Side-chain chemistry of a minibinder against a DUF2255 family protein

The site considered here mixes aromatic rings with hydroxyl, amide and charged groups, spread over loops, strands and helices. A binder must cover the nonpolar surfaces while replacing the hydrogen bonds that buried polar groups lose with water. The target is a DUF2255 family protein from Bacteroidota, possibly a single domain of it, and the binder has 94 residues. All structures and binding effects described here are computed, not measured.

Target sequence: MNPMKQQQFPADFIEYLRSYTLVGVKGGTARETFLNIWMVEVAGRVFARSWAKSNKSWFTAFLEEGAGQLQYGQRVLNVRGVQTHDAELNLLIDDAYKAKYTQEHNLPYVAGITQPEYHYYTMEFIFDGLPA

Starting binder: MDLEKAYEEVVNVYKNSKNHMIVVELFGEIVEDIEKDGDLNEEEKKFLKKIKKLLKKLWDIVMKNEDEDVDDEVEEIIEEIFENLKKFEKARKR

Co-folded model of the target and the binder:
Amino acid sequence: MNPMKQQQFPADFIEYLRSYTLVGVKGGTARETFLNIWMVEVAGRVFARSWAKSNKSWFTAFLEEGAGQLQYGQRVLNVRGVQTHDAELNLLIDDAYKAKYTQEHNLPYVAGITQPEYHYYTMEFIFDGLPA
Amino acid sequence: MDLEKAYEEVVNVYKNSKNHMIVVELFGEIVEDIEKDGDLNEEEKKFLKKIKKLLKKLWDIVMKNEDEDVDDEVEEIIEEIFENLKKFEKARKR
Repeated sequence: MNPMKQQQFPADFIEYLRSYTLVGVKGGTARETFLNIWMVEVAGRVFARSWAKSNKSWFTAFLEEGAGQLQYGQRVLNVRGVQTHDAELNLLIDDAYKAKYTQEHNLPYVAGITQPEYHYYTMEFIFDGLPA
Repeated sequence: MDLEKAYEEVVNVYKNSKNHMIVVELFGEIVEDIEKDGDLNEEEKKFLKKIKKLLKKLWDIVMKNEDEDVDDEVEEIIEEIFENLKKFEKARKR
């Protein structure tokens, strides 16, 4: 039994993720601006981690409202956010960060965001259609 | 690089953009171009060192900013970088 069917992200978004370091994120419906954050892909699934520094973050907004938007270039996607608790998946996400952000000035932040404590602050984004 | 023109571009982006990563990138380009010129006097080196330290701090804040609201510290650091760029320019004229 497969009780859930997820829509795939547009191919040009996945290609964008593989080519660019930053994606815009906006959690919930009340926010006015996209914040540029790190974002990674594992086998077509899309993730980001919060630094857990604020209770007014994009991460908190997705926890409270379940929905938001991603921006890449001039394009916008509707998404849902689901907090990830799968330990094996979190190790793959660690590897994705390490593979993507390889410039010397990024290495301290990669080392930071791949610490085990940040596994709890991992969001999966699920494609939820194009804006109206 | 024409520092006055580069300064004006950063000011314009700063005034009109809520995405501070572009501001950080532009400051980084200014620093890189200054270092490529090479021929710096002692005062120029002093101000460039301060600018680089401030820019590293700004990177850290901008990377970890997850709120819609701009951190007040970001604006303070940007202003301090502008001040040190002005001092750098004055030292260059000697």

Each candidate is built on the baseline, the best design so far, and compared with it. Edited positions belong to the binder, and the residues they contact belong to the target.

Candidate 1. The edits are M to F at position 63, which rests on target W38, and D to T at position 67, which hydrogen-bonds to S54 and touches K56. In the computational screen, the pair is predicted to weaken binding. No reliable bound arrangement emerges to show why, and the starting design remains the baseline.

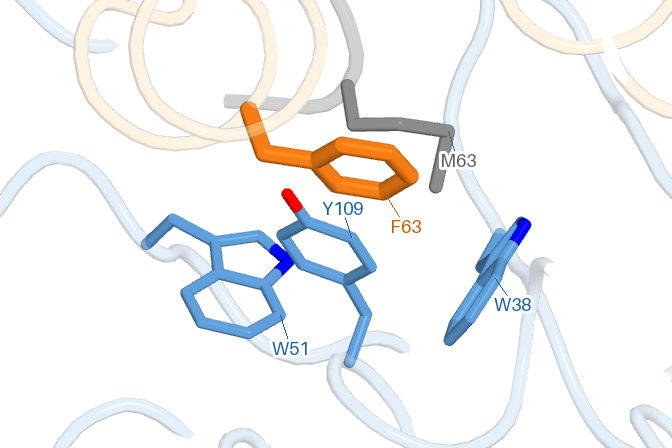
M to F at position 63 beside target W38, W51 and Y109, with the old side chain gray, the new one orange and target residues blue. Only one of the repeated predictions is pictured each time, with dashes for its possible hydrogen bonds; some don't hold up in repeat predictions, and the text doesn't count them.

Candidate 2. This combines E to D at position 32, K to R at position 56 and D to T at position 67. Binder E32 has no stable partner, K56 grazes target Y109, and D67 contacts target S54 and K56. Together the edits are predicted to help binding, and all enter the baseline. Binder D32 lies against target E104 and H105, hydrogen-bonding to the histidine's side chain and backbone; R56 rests on Y109, while T67 loses the S54 bond. The shorter acid may place its carboxylate better, though no edit is isolated.

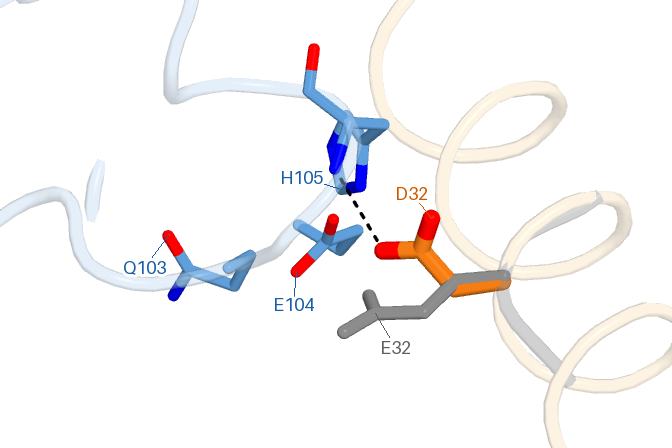
E to D at position 32 near target Q103, E104 and H105, with the old binder laid onto the new pose.

Candidate 3. The edits are E to K at position 25, in the second helix, and E to K at position 66, in a loop. E25 hydrogen-bonds to target T21; E66 bonds to S50 and W58 and touches L35, A52 and S57. Introducing both greatly decreases predicted affinity, and they are dropped. The pose is uncertain, but lysine cannot accept hydrogen bonds as a carboxylate does, a plausible cause.

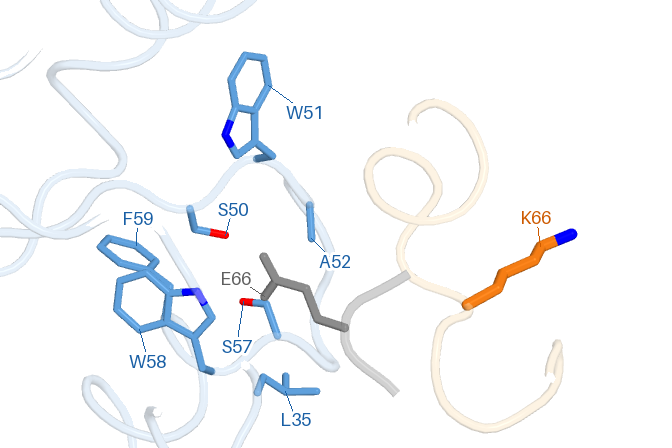
E to K at position 66 near target S50, S57 and W58, with the variant laid onto the earlier pose.

Candidate 4. W to L at position 59, which lies against target W51 and Y109, accompanies E to Y at position 66, the partner of S50 and W58. After these edits, predicted affinity is much lower, and the baseline stands. No dependable pose results; tyrosine may be too bulky for the glutamate's niche.

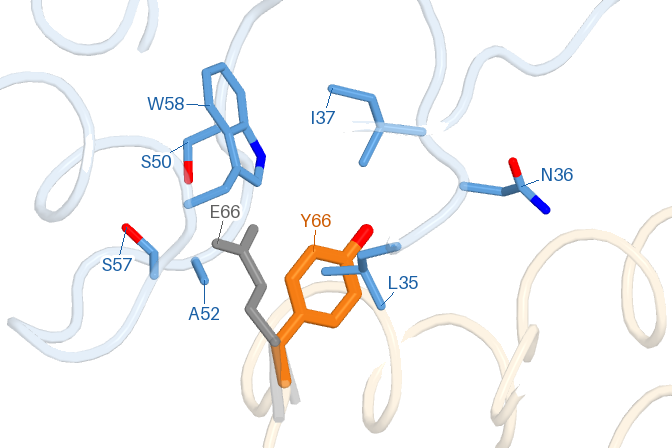
E to Y at position 66 near target L35, S50, S57 and W58.

Candidate 5. The edits are E to Q at position 66, bonded to target S50 and W58, and E to R at position 68, which has no lasting contact here. Predicted binding is worse than the baseline's, so neither is kept. Q66 touches L35 and S57 but loses the hydrogen bonds, and R68 finds no partner. Since glutamine nearly matches glutamate in shape, the charge probably matters.

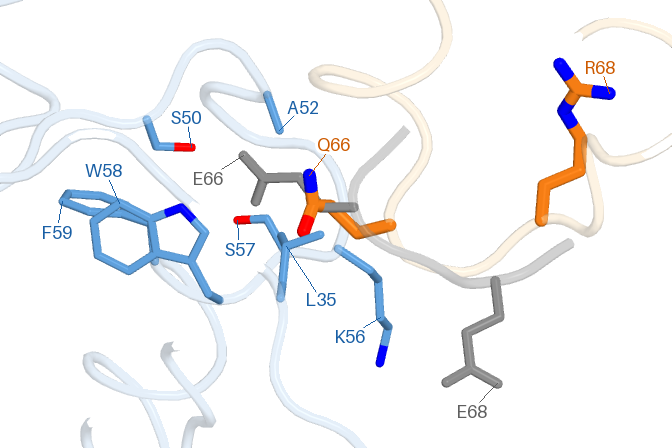
E to Q at position 66 and E to R at position 68, with target L35, S50, S57 and W58.

Candidate 6. E to K at position 66, the S50 and W58 contact, is paired with E to R at the unengaged position 68. Against the baseline, the pair likely loses by a wide margin in predicted binding and is discarded. No credible pose forms. Comparison with candidate 5 suggests that reversing the charge at 66 costs more than removing it.

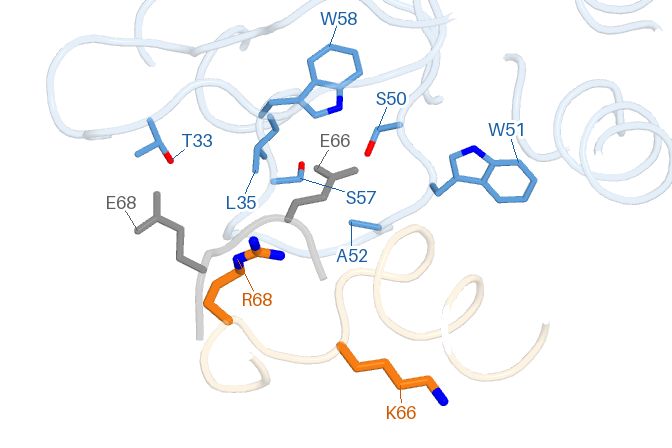
E to K at position 66 and E to R at position 68 near target T33, S50 and W58, with the variant laid onto the earlier pose.

Candidate 7. The edits are D to E at position 37, which lacks a stable contact, and M to F at position 63, in the third helix and now against target W51. The screen predicts stronger binding, and both join the baseline. F63 settles on L22 and W38, E66 gains contact with S50 and W51, and E37 stays unengaged. The ring probably fills this nonpolar patch better, although the same edit fared differently in candidate 1, before positions 32 and 56 changed.

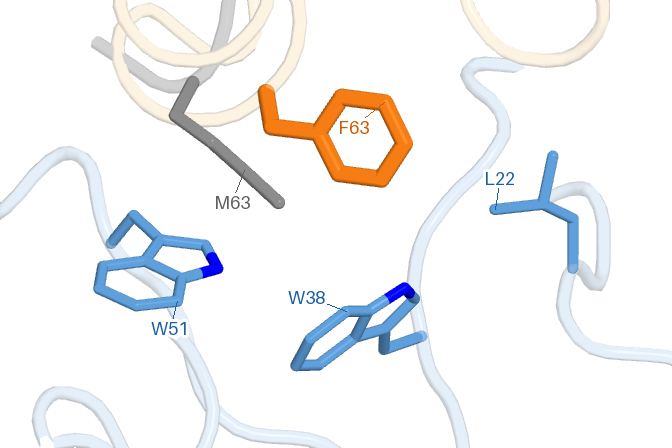
M to F at position 63 among target L22, W38 and W51.

Candidate 8. W to F at position 59, which spans target W38, W51 and Y109, comes with K to R at position 64, which rests on W51. The pair is predicted to hinder binding and is not retained. R64 keeps W51, but F59 holds only Y109. Reduced coverage may contribute, though the edits cannot be separated.

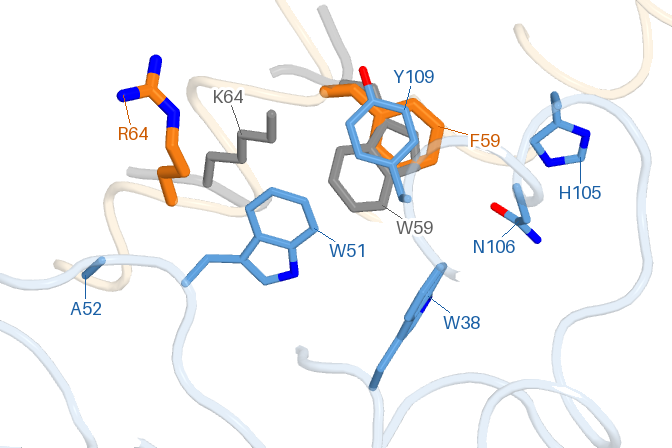
W to F at position 59 and K to R at position 64, with target W38, W51 and Y109.

Candidate 9. The edits are G to Q at position 28, whose backbone hydrogen-bonds to target H105, and K to A at position 64, against W51. Introducing them decreases predicted affinity, so the baseline stays. Q28 rests on H105, binder D32 loses E104, and A64 only brushes W51 and A52. Crowding near the histidine and an uncovered tryptophan are both plausible costs.

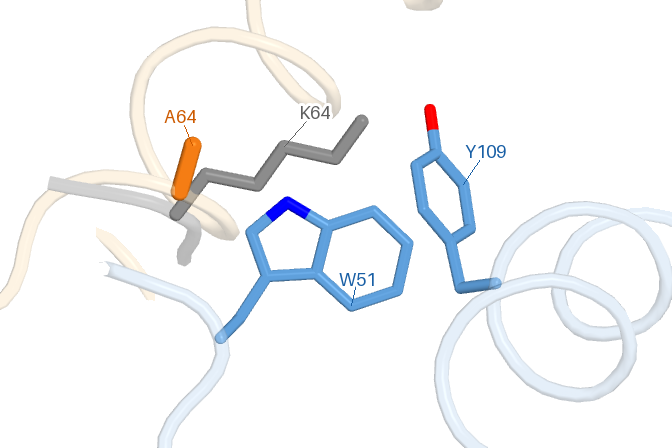
K to A at position 64, with target W51 and Y109.

Candidate 10. This applies D to E at position 32, R to K at position 56 and W to M at position 59. The old residues respectively bond to target E104 and H105, bond through the backbone to Y109, and cover W38, W51 and Y109. Afterward, predicted affinity is far lower, and none is kept. K56 preserves its bond and M59 touches H105 and Y109, but binder E32 and G28 lose their hydrogen bonds. The longer acid probably fits poorly, and binder E35 also approaches the like-charged E104.

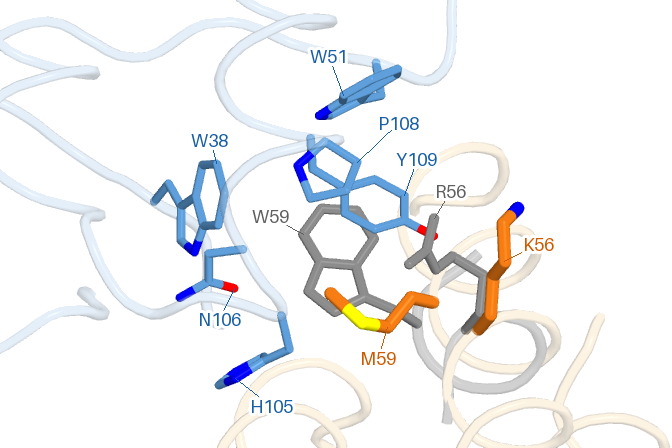
W to M at position 59 and R to K at position 56, with target W38, W51, H105 and Y109.

Candidate 11. The edits are N to L at position 19, a loop residue hydrogen-bonded to target N36, and E to S at position 25, lightly touching T21, L22, W38, H105 and N106. Predicted binding is much worse than that of the baseline, which stands. L19 merely grazes N36, and S25 only H105. Leucine's side chain cannot hydrogen-bond and serine has little reach, so either may be responsible.

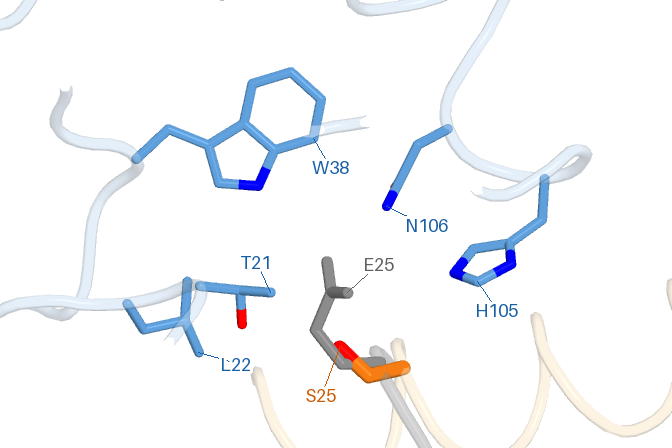
E to S at position 25, with target T21, L22, W38, H105 and N106.

Candidate 12. N to D at position 19, the partner of target N36, accompanies W to M at position 59, against W38, W51 and Y109. The pair likely wins by a wide margin in predicted binding and becomes the baseline. D19 keeps the N36 bond and M59 lies on H105 and Y109. Binder D60 now hydrogen-bonds to Y109, F63 reaches that ring, and K64 gains K53. Flexible methionine may let its neighbours settle, but it did not rescue candidate 10, and D19 may share the credit.

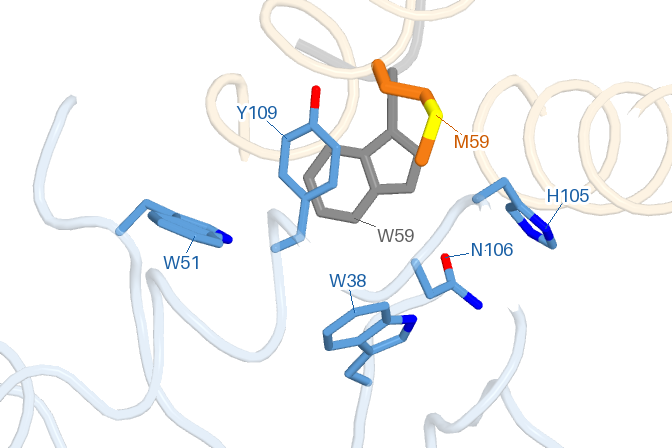
W to M at position 59, with target W38, W51, H105 and Y109.

Candidate 13. The edits are K to E at position 15, without a stable partner in the first helix, and I to K at position 22, which skims target L22 and N36. The screen predicts essentially unchanged binding, so the baseline is retained. E15 remains unengaged and K22 leans on L22, suggesting that both positions are peripheral.

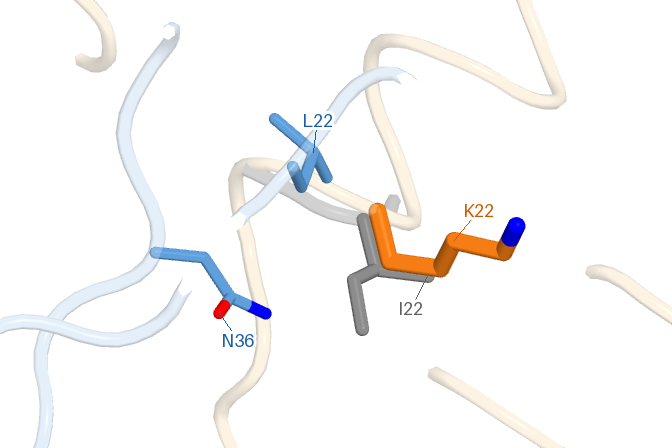
I to K at position 22 beside target L22 and N36.

Candidate 14. E to L at position 66 is combined with E to A at position 68. E66 hydrogen-bonds to target S50, W51 and W58; E68 now bonds to E32 and T33 and touches R31. The edits are predicted to hinder binding severely and are dropped. L66 touches only L35, and A68 has no steady contact. Nonpolar side chains presumably leave these polar groups unsatisfied.

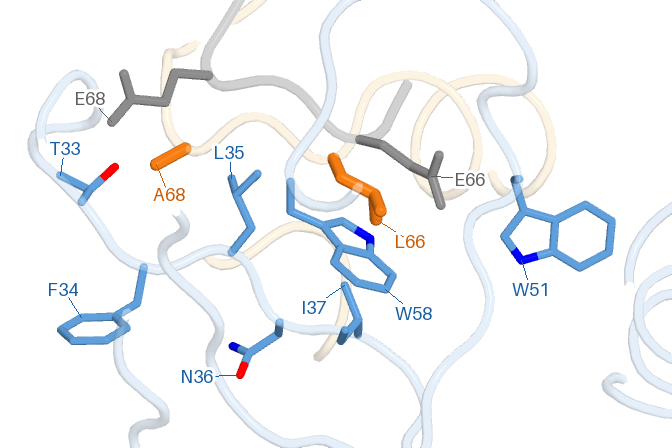
E to L at position 66 and E to A at position 68, with target T33, L35, W51 and W58.

Candidate 15. The edits are F to Q at position 63, K to W at position 64 and T to E at position 67. The old residues touch target W38 and Y109, W51 and K53, and K56, respectively. Introducing them sharply decreases predicted affinity, and the baseline holds. Q63 and W64 both lie on W51, while E67 keeps K56. Losing the ring between W38 and Y109 is a likely cause, though not an isolated one.

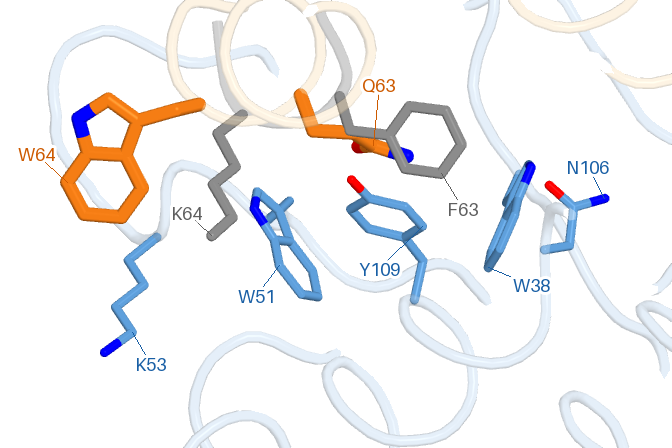
F to Q at position 63 and K to W at position 64, with target W38, W51, K53 and Y109.

Candidate 16. K to F at position 64, against target W51 and K53, joins E to G at position 68, which contacts R31, E32 and T33. After these edits, predicted affinity is about the same, and neither is adopted. F64 keeps both partners, whereas G68 only brushes R31 and L35. The bonds of E68 thus appear dispensable, pointing to position 66 in candidate 14.

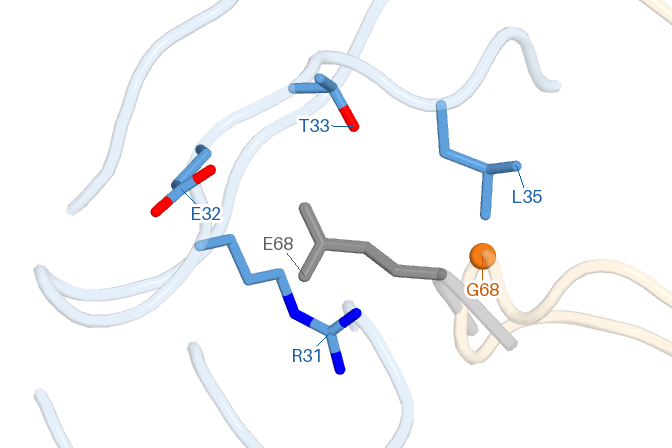
E to G at position 68, with target R31, E32, T33 and L35.

Candidate 17. The edits are M to L at position 59, on target H105 and Y109; K to A at position 64, on W51 and K53; and E to D at position 66, bonded to S50, W51 and W58. Predicted binding is far worse than the baseline's, so all are discarded. L59 keeps only Y109, A64 grazes A52, and D66 retains S50 and W58 but loses the backbone bonds. Shorter reach at any of the three could explain this.

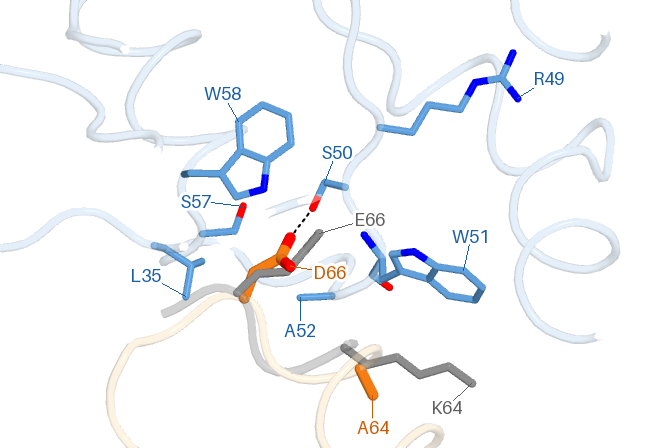
E to D at position 66 and K to A at position 64, with target S50, W51, A52 and W58.

Candidate 18. This applies D to G at position 32, D to H at position 60 and E to S at position 68. The old residues hydrogen-bond to target E104 and H105, to Y109, and to E32 and T33, respectively. The set likely loses heavily in predicted binding and is not kept. G32 and S68 disengage, H60 keeps only a backbone bond, and binder G28 and R56 lose theirs. Since position 68 tolerated glycine, the missing aspartates are the likelier cause.

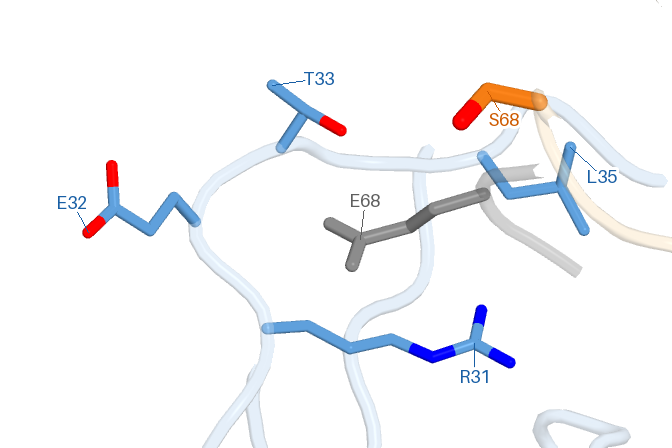
E to S at position 68, with target R31, E32, T33 and L35.

Candidate 19. The edits are N to T at position 41, a loop residue without a stable partner, and K to F at position 64, against target W51 and K53. The screen predicts little change in binding, and the baseline stays. T41 is unengaged and F64 keeps both contacts, suggesting that a phenyl ring can stand in for lysine's hydrocarbon stem.

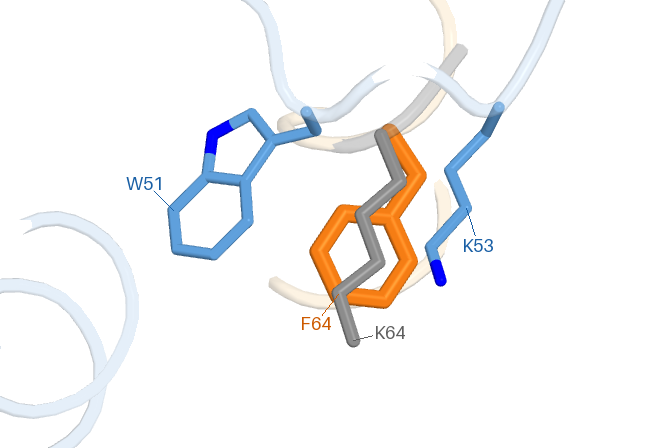
K to F at position 64 beside target W51 and K53.

The best design is candidate 12, which also carries the edits of candidates 2 and 7. Its interface is modelled with confidence, and its predicted binding is far better than that of the start.

Final binder: MDLEKAYEEVVNVYKNSKDHMIVVELFGEIVDDIEKEGDLNEEEKKFLKKIKKLLRKLMDIVFKNETEDVDDEVEEIIEEIFENLKKFEKARKR

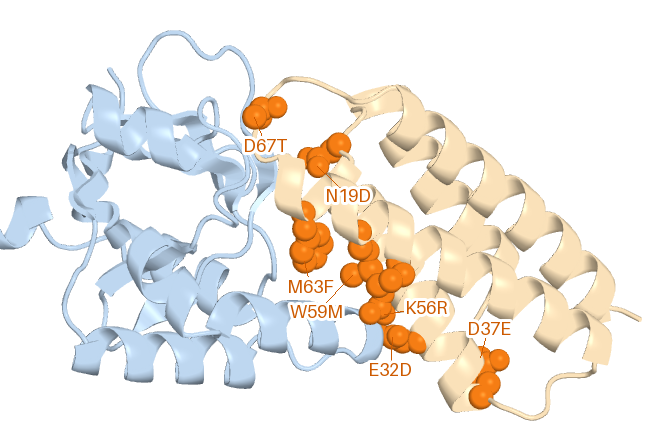
The final complex, with the target pale blue, the binder pale orange and side chains that differ from the start as orange spheres.

The predictions favor a nonpolar centre flanked by precisely placed acids, although every edit was assessed alongside others. Binder E66 should remain glutamate to engage target S50, W51 and W58, since every candidate replacing it scores as a predicted loss. Position 32 favors aspartate against E104 and H105, with glycine at 28 nearby. In the centre, M59 and F63 cover target H105, Y109 and W38, supported by R56 and D60 at Y109. Position 64 suits lysine or phenylalanine over W51, and position 19 a hydrogen-bonding partner for N36, preferably aspartate, with E25 retained beside T21. Positions 15, 22, 41 and 68 appear more permissive. The predictions argue against changing the charge or length of the acids at 32 and 66, leucine at 19, a polar residue at 63, and alanine at 64.